The binder covers a patch of beta-phosphoglucomutase with two distinct parts: a loop rich in aspartate and proline, and a helix that displays hydrophobic side chains among charged ones. The binder itself is a small helical protein of 71 residues.

Target sequence: MTKLSLPDSIRACLFDLDGVLTRTAVVHAAAWKQMFDEFLRRRDGPSYRPFDSARDYDEYVDGRPRADGVRTFLASRDIDLPEGEPDDPPDADTVHGLGNRKNILVLEKIREEGVEAYPGSVRFVKAARAGGLRTAVVSSSANCRDVLIAAGIEDLFEVRIDGVVAAERKLPGKPHPDTFLEAARELDTAPEAAAVFEDALAGMEAGRSGHFGCVVGVDRVGQADALRAHGADIVVKDLAELLEDDS

Starting binder: SPIPFDEGRYRRTMTAMERLAVRAARRGPEILKMVRRYARALRAARGDGDRFEVLMDWLERYLRAVDLPLD

Folding the sequences together gives this model.
């Protein structure tokens, strides 16, 4: 029986998807960059200031609901667009139109490149389940189910709170704690007995403000200090580091 | 230069979209919703060659991504 390096009081694990379970944060970053660069180029011409797939991604879009990501990035560039409607076609220059445009680019990249689960994360989730802990996935992405299926890991999680579920239930997205709290509630687990696993600053803030028993930051890009500053109790580079028999 | 609007291609496309909606319904409610969204947008682009071609490009990308060919 593999022991987990978590507080003994933890009864449930709440995992982010992109960058925690699956190597898909780079897919989202590429889709955001492609969408915004095409938009900015049309708006500002050949001298446009490109979207920075590291800095702009981390600061304004990573971990947020799609429309919130559009709003926060555009605000950083003093760009005003109409809100539009969730139904807006992808050619509309509205918050929702740009969001829908980005979503198509994500789907295209997933179909062309597939989805890889992090092996260490899969090992950790399996060990947590074998130890009797309950498991949920909590993602801002509307594509979460498709990603879980493509990675072959959908059956490892009892509860899925994603962008589709959050919209249906009118839950505020990360950095608000509401989606993690909803997952804990569906697992019949108090927040103080749940651990949150995230790689994004918005997700760290969601974990902190929800008063969860443990907030684990997964450092994929060298931002351990920022993860701690935003609420991480533990920072690892790979979830396998939390497995005591991993040596 | 603006792309001239092709009324014949428009009519063939809208007929194809009607058939696509039947196939999309078998795939699920989200795909059907997207197909109907595209059909509405394409209909609104009638007479606008530039917009019609942009929407067709996005439609083809979407349909390829979900493995649902227009034909």
């Amino acid at each position: 029986m593999t022991k987990l390096s978590l507080p003994d009081s933890i009864r449930a694990c709440l995992f982010d998807l992109d960058g925690v379970l699956t190597r898909t944060a780079v897919v989202h970053a590429a889709a955001w960059k492609q969408m915004f660069d095409e938009f900015l180029r049309r708006r500002d011409g050949p001298s446009y200031r490109p979207f920075d797939s590291a800095r702009d991604y981390d600061e304004y879009v990573d971990g947020r609901p799609r429309a919130d990501g559009v709003r926060t990035f555009l605000a950083s560039r003093d760009i005003d667009l109409p809100e539009g409607e969730p139904d807006d076609p992808p050619d509309a220059d509205t918050v929702h139109g740009l969001g829908n445009r980005k979503n198509i680019l994500v789907l295209e990249k997933i179909r062309e490149e597939g989805v890889e689960a992090y092996p260490g994360s899969v090992r950790f989730v399996k060990a947590a389940r074998a130890g009797g802990l309950r498991t949920a996935v909590v993602s801002s992405s509307a594509n979460c189910r498709d990603v879980l299926i493509a990675a072959g890991i959908e059956d490892l999680f009892e509860v899925r709170i994603d962008g589709v579920v959050a919209a249906e239930r009118k839950l505020p997205g990360k950095p608000h704690p509401d989606t993690f709290l909803e997952a804990a509630r569906e697992l019949d687990t108090a927040p103080e007995a749940a651990a949150v696993f995230e790689d994004a600053l918005a997700g760290m803030e969601a974990g902190r403000s929800g008063h969860f028993g443990c907030v684990v930051g997964v450092d994929r890009v060298g931002q351990a200090d920022a993860l701690r500053a935003h609420g991480a109790d533990i920072v690892v580079k790979d979830l396998a580091e939390l497995l005591e028999d991993d040596s | 230069s603006p792309i001239p609007f092709d009324e014949g291609r428009y009519r063939r496309t809208m007929t194809a979209m009607e058939r696509l909606a039947v196939r999309a319904a078998r795939r699920g409610p989200e795909i059907l919703k997207m197909v109907r969204r595209y059909a509405r947008a394409l209909r609104a682009a009638r007479g606008d060659g530039d917009r019609f071609e942009v929407l067709m490009d996005w439609l083809e990308r979407y349909l390829r991504a979900v493995d649902l060919p227009l034909d």

At the outset, the binder's second helix meets the target loop from Asp87 to Pro90. Its third helix reaches from that loop to the target helix, between Arg101 and Arg111. All structures here are computer models, and every effect on binding is a prediction from scoring them, with nothing measured. Each candidate is made from the best design so far, called the baseline, and compared with it.

## Position 37

What happens with isoleucine in place of Arg37, a second-helix residue that lies against the target's Asp87 and forms a salt bridge with it?

The candidate is predicted to bind much more tightly and becomes the baseline. Ile37 gives up the salt bridge, stays against Asp87 and also meets the target's Pro89. Covering a nonpolar proline ring is probably worth more here than a charge pair that competes with water.

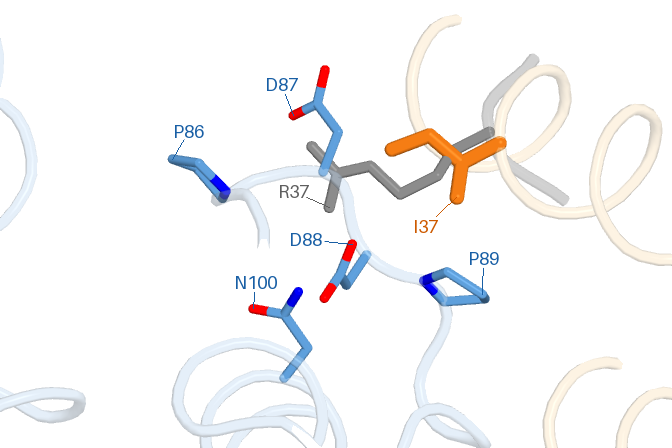
Isoleucine (orange) in place of Arg37 (gray), with target residues in blue, including Asp87 and Pro89. Dashes in these pictures mark polar contacts in a single prediction; the text goes by what most predictions agree on, which may be fewer bonds.

## Positions 37 and 61

Ile37 now touches the target's Asp87 and Pro89, while Arg61, in the binder's third helix, pairs with the target's Glu108. How does the binder fare with methionine in place of Ile37 and proline in place of Arg61?

By the score, it is far inferior. Met37 rests on the target's Asp88, Pro89 and Pro90, but Pro61 only grazes Glu108. The binder's Arg40 gains a salt bridge to target Asp87, and its Asp67 loses packing against target Arg111. Proline removes a charge pair and may distort the helix, though neither mutation is tested alone.

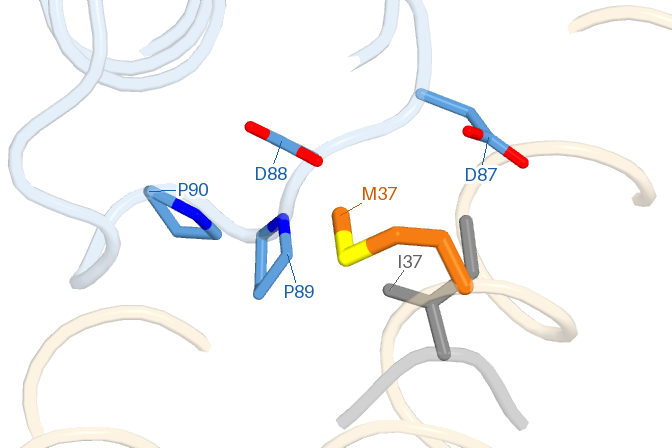
Methionine in place of Ile37, beside target residues Asp87 through Pro90.

## Positions 37 and 67

The binder's Asp67, in a loop, leans on the target's Arg111 in a salt bridge. What if glutamate stands in place of Asp67, with histidine in place of Ile37 over the target's Asp87 and Pro89?

Together the mutations are predicted to be very harmful. The model cannot place this binder reliably, so there are no contacts to explain the loss or to divide the blame.

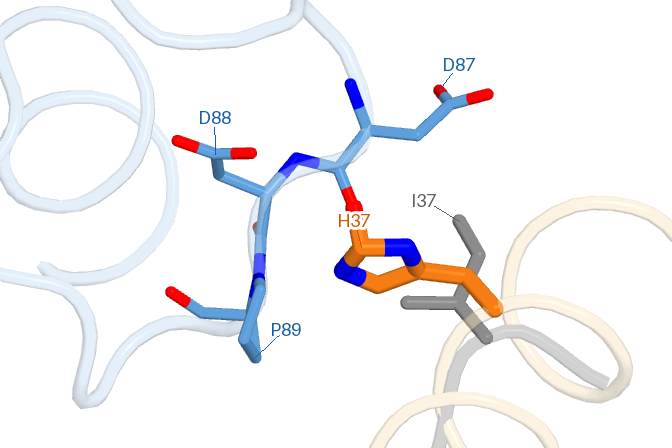
Histidine in place of Ile37, near the target's Asp87, Asp88 and Pro89.

## Position 61

What does tyrosine do in place of Arg61, the salt-bridge partner of the target's Glu108?

Predicted binding is much weaker. Tyr61 lies against the target's Leu105 and Glu108, but the charge pair is gone, and the binder's neighbouring Tyr62 loses its contact with target Leu107. The ring's new contacts apparently cannot repay those losses.

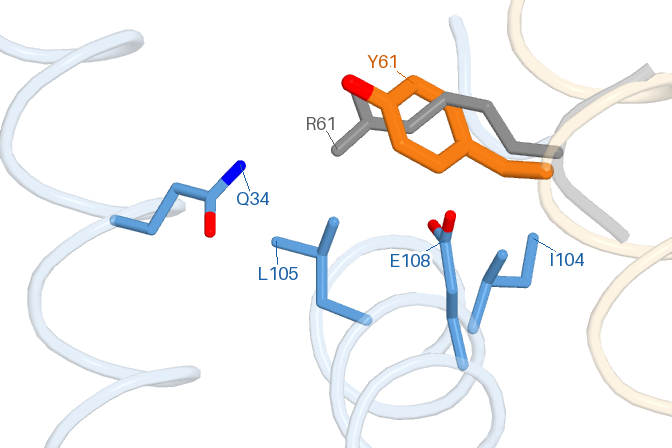
Tyrosine in place of Arg61, with the target's Ile104, Leu105 and Glu108.

## Positions 28 and 30

Neither Gly28, in a binder loop, nor Glu30, in the second helix, keeps consistent contact with the target. What comes of aspartate in place of Gly28 and glutamine in place of Glu30?

This candidate is superior by the score, and both mutations join the baseline. Asp28 still has no settled partner, while Gln30 just brushes the target's Val164 and Glu168. Removing a negative charge near Glu168 might ease repulsion, but such faint contacts explain little, and either mutation could be responsible.

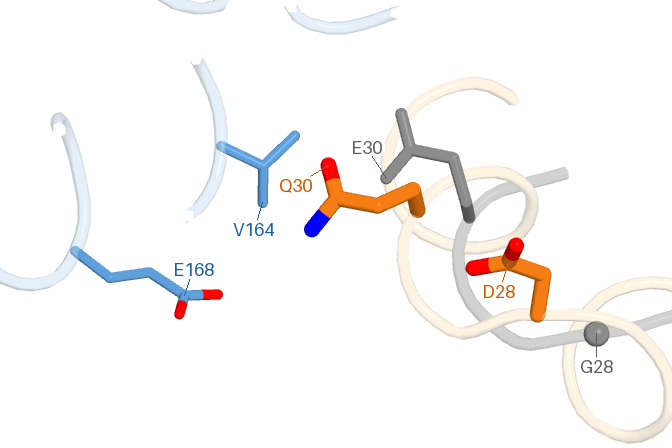
Glutamine in place of Glu30 and aspartate in place of Gly28, with the target's Val164 and Glu168.

## Position 41

Ala41, in the binder's second helix, sets its methyl group on the target's Pro89. What follows from glycine in place of Ala41?

The mutation is predicted to be strongly harmful. Gly41 hardly reaches Pro89, although the binder's Arg40 gains packing against target Asp87. Even one methyl group seems to matter over this proline, and glycine's flexibility may also loosen the helix.

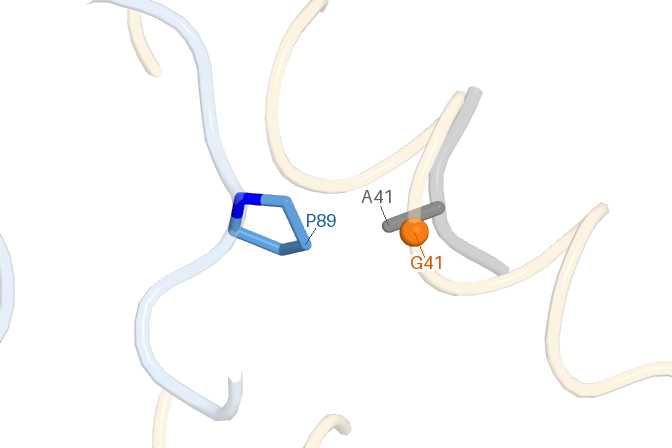
Glycine in place of Ala41, next to the target's Pro89.

## Position 65

The binder's third helix has its own interface alanine, resting on the target's Leu107. How does tyrosine in place of Ala65 compare?

It is far inferior by the score. No dependable arrangement of the complex emerges, so the reason is a guess: a space that suits a methyl group may be too small for an aromatic ring.

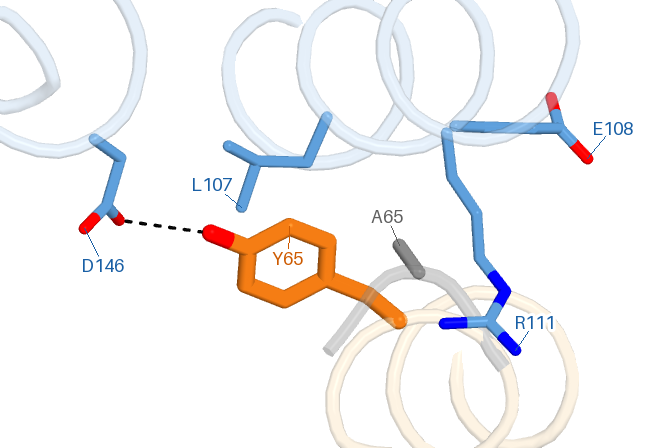
Tyrosine in place of Ala65, with the target's Leu107, Glu108, Arg111 and Asp146.

## Proline at position 37

What should we expect from proline in place of Ile37, whose side chain spans the target's Asp87 and Pro89?

This binder is predicted to bind more weakly. Pro37 keeps the contact with Asp87 and loses the one with Pro89, which supports the idea that reaching the target's ring matters. Proline may strain the second helix as well.

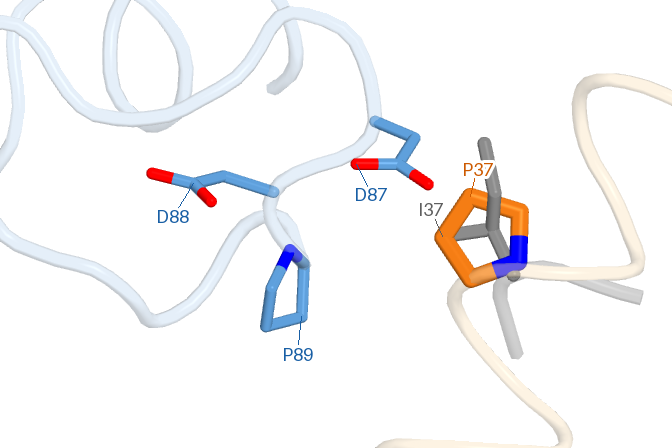
Proline in place of Ile37, beside the target's Asp87, Asp88 and Pro89.

## Positions 41 and 54

The binder's Ala41 sits on the target's Pro89, while Val54, in the third helix, only skims the target's Asp91. What is the effect of glycine in place of Ala41 when it comes with arginine in place of Val54?

The pair is predicted to be very harmful. Gly41 scarcely meets Pro89, and Arg54 merely skims Asp91 despite their opposite charges. Glycine alone already carries a large penalty, so it could account for the result.

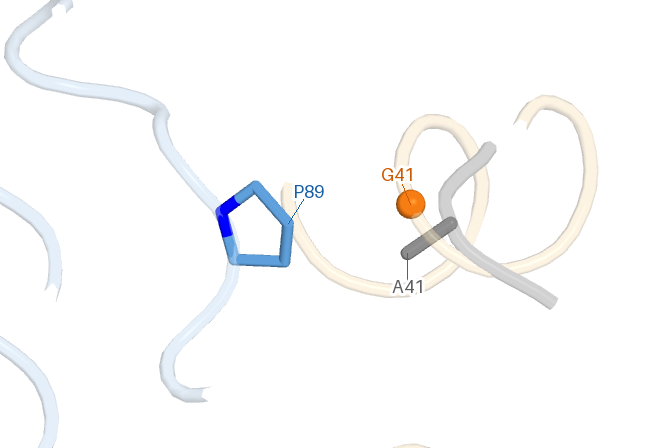
Glycine in place of Ala41, shown with the target's Pro89.

## Positions 55 and 62

Along the binder's third helix, Leu55 touches the target's Asp91, and Tyr62 covers the target's Ile104 and Leu107. What about phenylalanine in place of Leu55 together with tryptophan in place of Tyr62?

Much weaker binding is predicted, and the binder's placement becomes uncertain. Two larger side chains may crowd this face of the helix, but their separate effects are unknown.

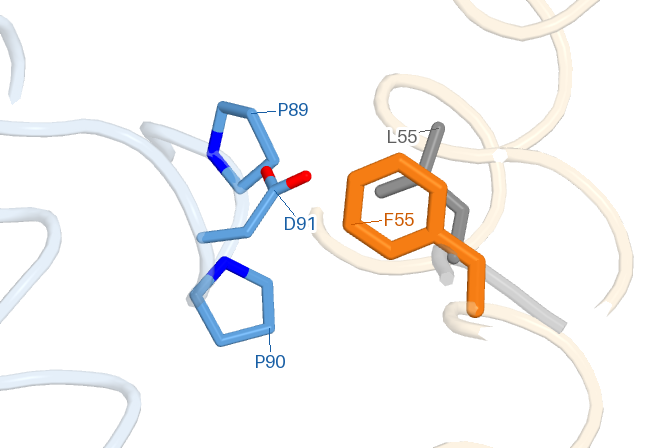
Phenylalanine in place of Leu55, near the target's Pro89, Pro90 and Asp91.

## Arginine at position 37

With Asp28 and Gln30 now in the binder, how does arginine perform in place of Ile37, at its contact with the target's Asp87 and Pro89?

The candidate is far inferior by the score. Arg37 recovers its salt bridge with Asp87 but gives up Pro89. The comparison now agrees in both directions, suggesting that nonpolar coverage suits this position better than charge.

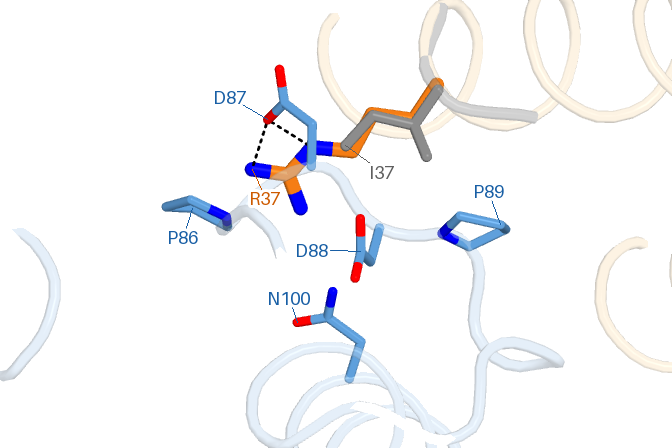
Arginine in place of Ile37, with target residues Pro86 through Pro89 and Asn100.

## Position 38

Next along the binder's second helix, Tyr38 lies on the target's Pro90. What does leucine in place of Tyr38 bring?

The mutation is predicted to be helpful and enters the baseline. Leu38 keeps the Pro90 contact, while the binder's Met34 now reaches the target's Asn100 and Ile104, and its Ala65 meets target Glu108. The smaller side chain plausibly lets the two surfaces settle closer together.

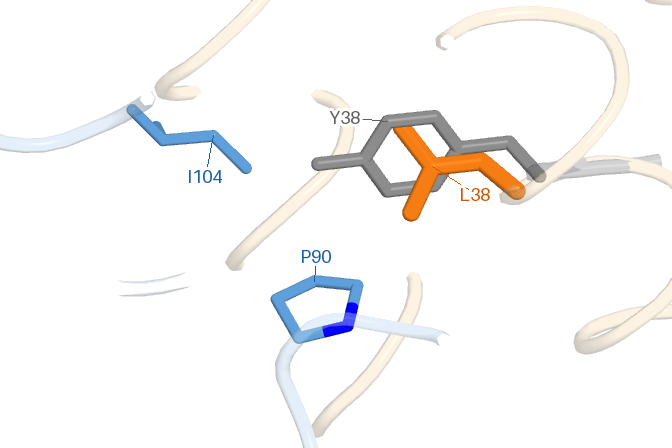
Leucine in place of Tyr38, with the target's Pro90 and Ile104.

## Position 40

In this baseline, Arg40 of the second helix forms a salt bridge with the target's Asp87. What changes with glutamine in place of Arg40?

The mutation is predicted to be harmless, with no clear gain, so the baseline keeps arginine. Gln40 makes no lasting contact with the target, which suggests that this salt bridge contributes little.

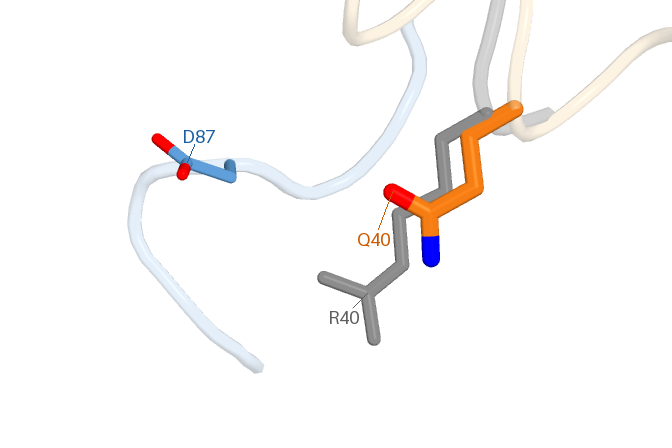
Glutamine in place of Arg40, with the target's Asp87.

## Lysine at position 61

How does the binder respond to lysine in place of Arg61, in the charge pair with the target's Glu108?

The two designs are about level by the score, and Arg61 stays. Lys61 lies against Glu108 and preserves the salt bridge. Set beside the tyrosine and proline candidates, this points to positive charge as the useful feature here.

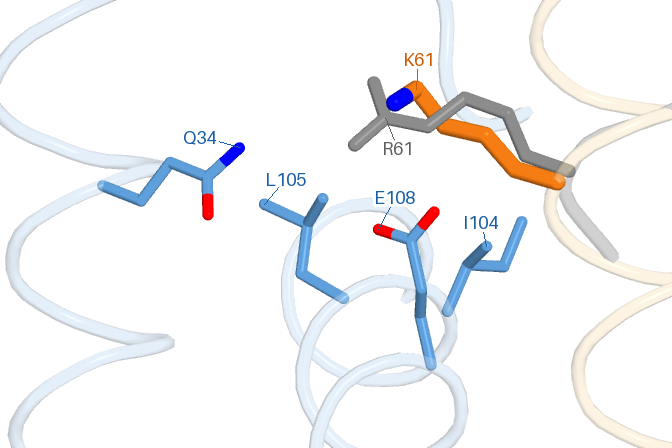
Lysine in place of Arg61, near the target's Ile104, Leu105 and Glu108.

## Position 67

The binder's Asp67 both touches the target's Arg111 and pairs with its charge. What happens with glycine in place of Asp67?

Predicted binding is essentially unchanged, and the baseline retains aspartate. Gly67 makes only glancing contact with Arg111. A salt bridge from a loop near the chain's end may be too mobile or exposed to add much.

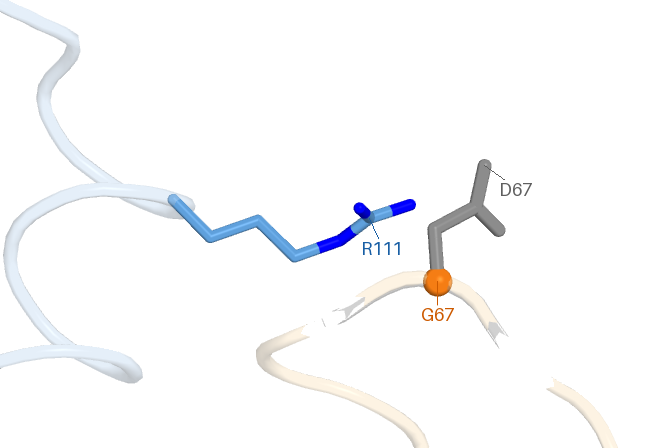
Glycine in place of Asp67, with the target's Arg111.

## Position 58

Trp58, in the binder's third helix, touches Pro90 in the target loop and Arg101, Ile104 and Leu105 in the target helix. What does arginine do in place of Trp58?

This candidate is predicted to bind far more weakly, so tryptophan stays. The model finds no trustworthy placement for the binder. Arginine probably cannot replace the broad ring that spans both parts of the site, and the target's Arg101 may repel it.

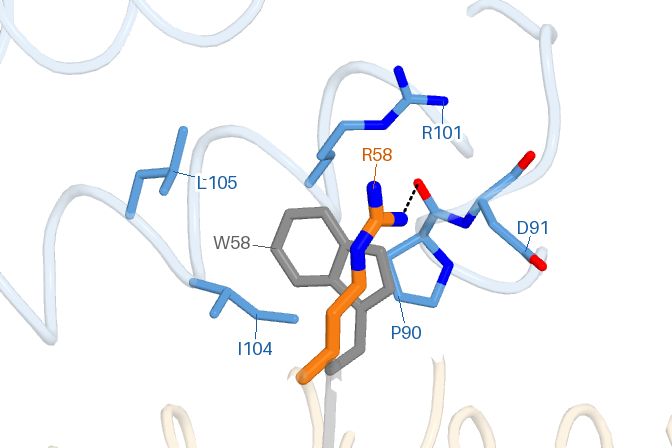
Arginine in place of Trp58, with the target's Pro90, Asp91, Arg101, Ile104 and Leu105.

## What this target wants

The best design has aspartate in place of Gly28, glutamine in place of Glu30, isoleucine in place of Arg37 and leucine in place of Tyr38. It is predicted to bind much more tightly than the starting binder, with a confidently modelled interface.

Final binder: SPIPFDEGRYRRTMTAMERLAVRAARRDPQILKMVRILARALRAARGDGDRFEVLMDWLERYLRAVDLPLD

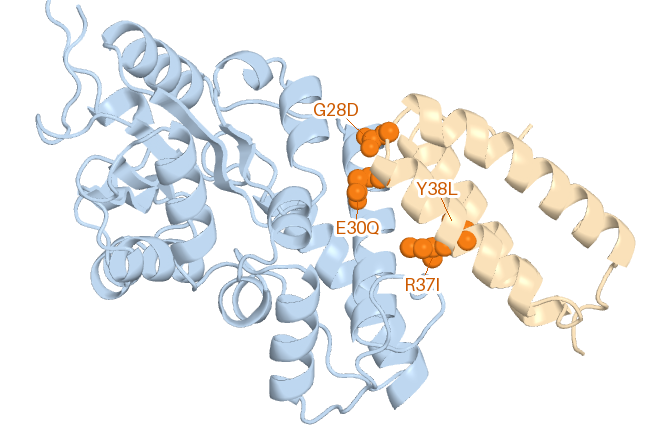
The whole final complex, with the target in pale blue, the binder in pale orange and the side chains that differ from the start as orange spheres.

The predictions favor compact nonpolar side chains over the target's loop prolines, despite the acidic residues around them: the binder's Ile37 and Ala41 on target Pro89, and its Leu38 on target Pro90. On the binder's third helix, they favor tryptophan at 58 to span the site, arginine or lysine at 61 to pair with target Glu108, and a small residue at 65 against target Leu107. The binder's Leu55 and Tyr62 complete that face and fare poorly when enlarged together.

Salt bridges appear unequal in value, since those from binder positions 40 and 67 can each be removed at little predicted cost. The binder's Asp28 and Gln30 are supported only as a pair: in the final model, Gln30 rests on target Val164, while Asp28 lies near the like charge of target Asp146.

The predictions argue against arginine or proline at binder position 37, glycine at 41, arginine at 58, and tyrosine at 61 or 65. Overall, they favor a close-fitting nonpolar face on undisturbed helices, with a positive charge opposite the target's Glu108.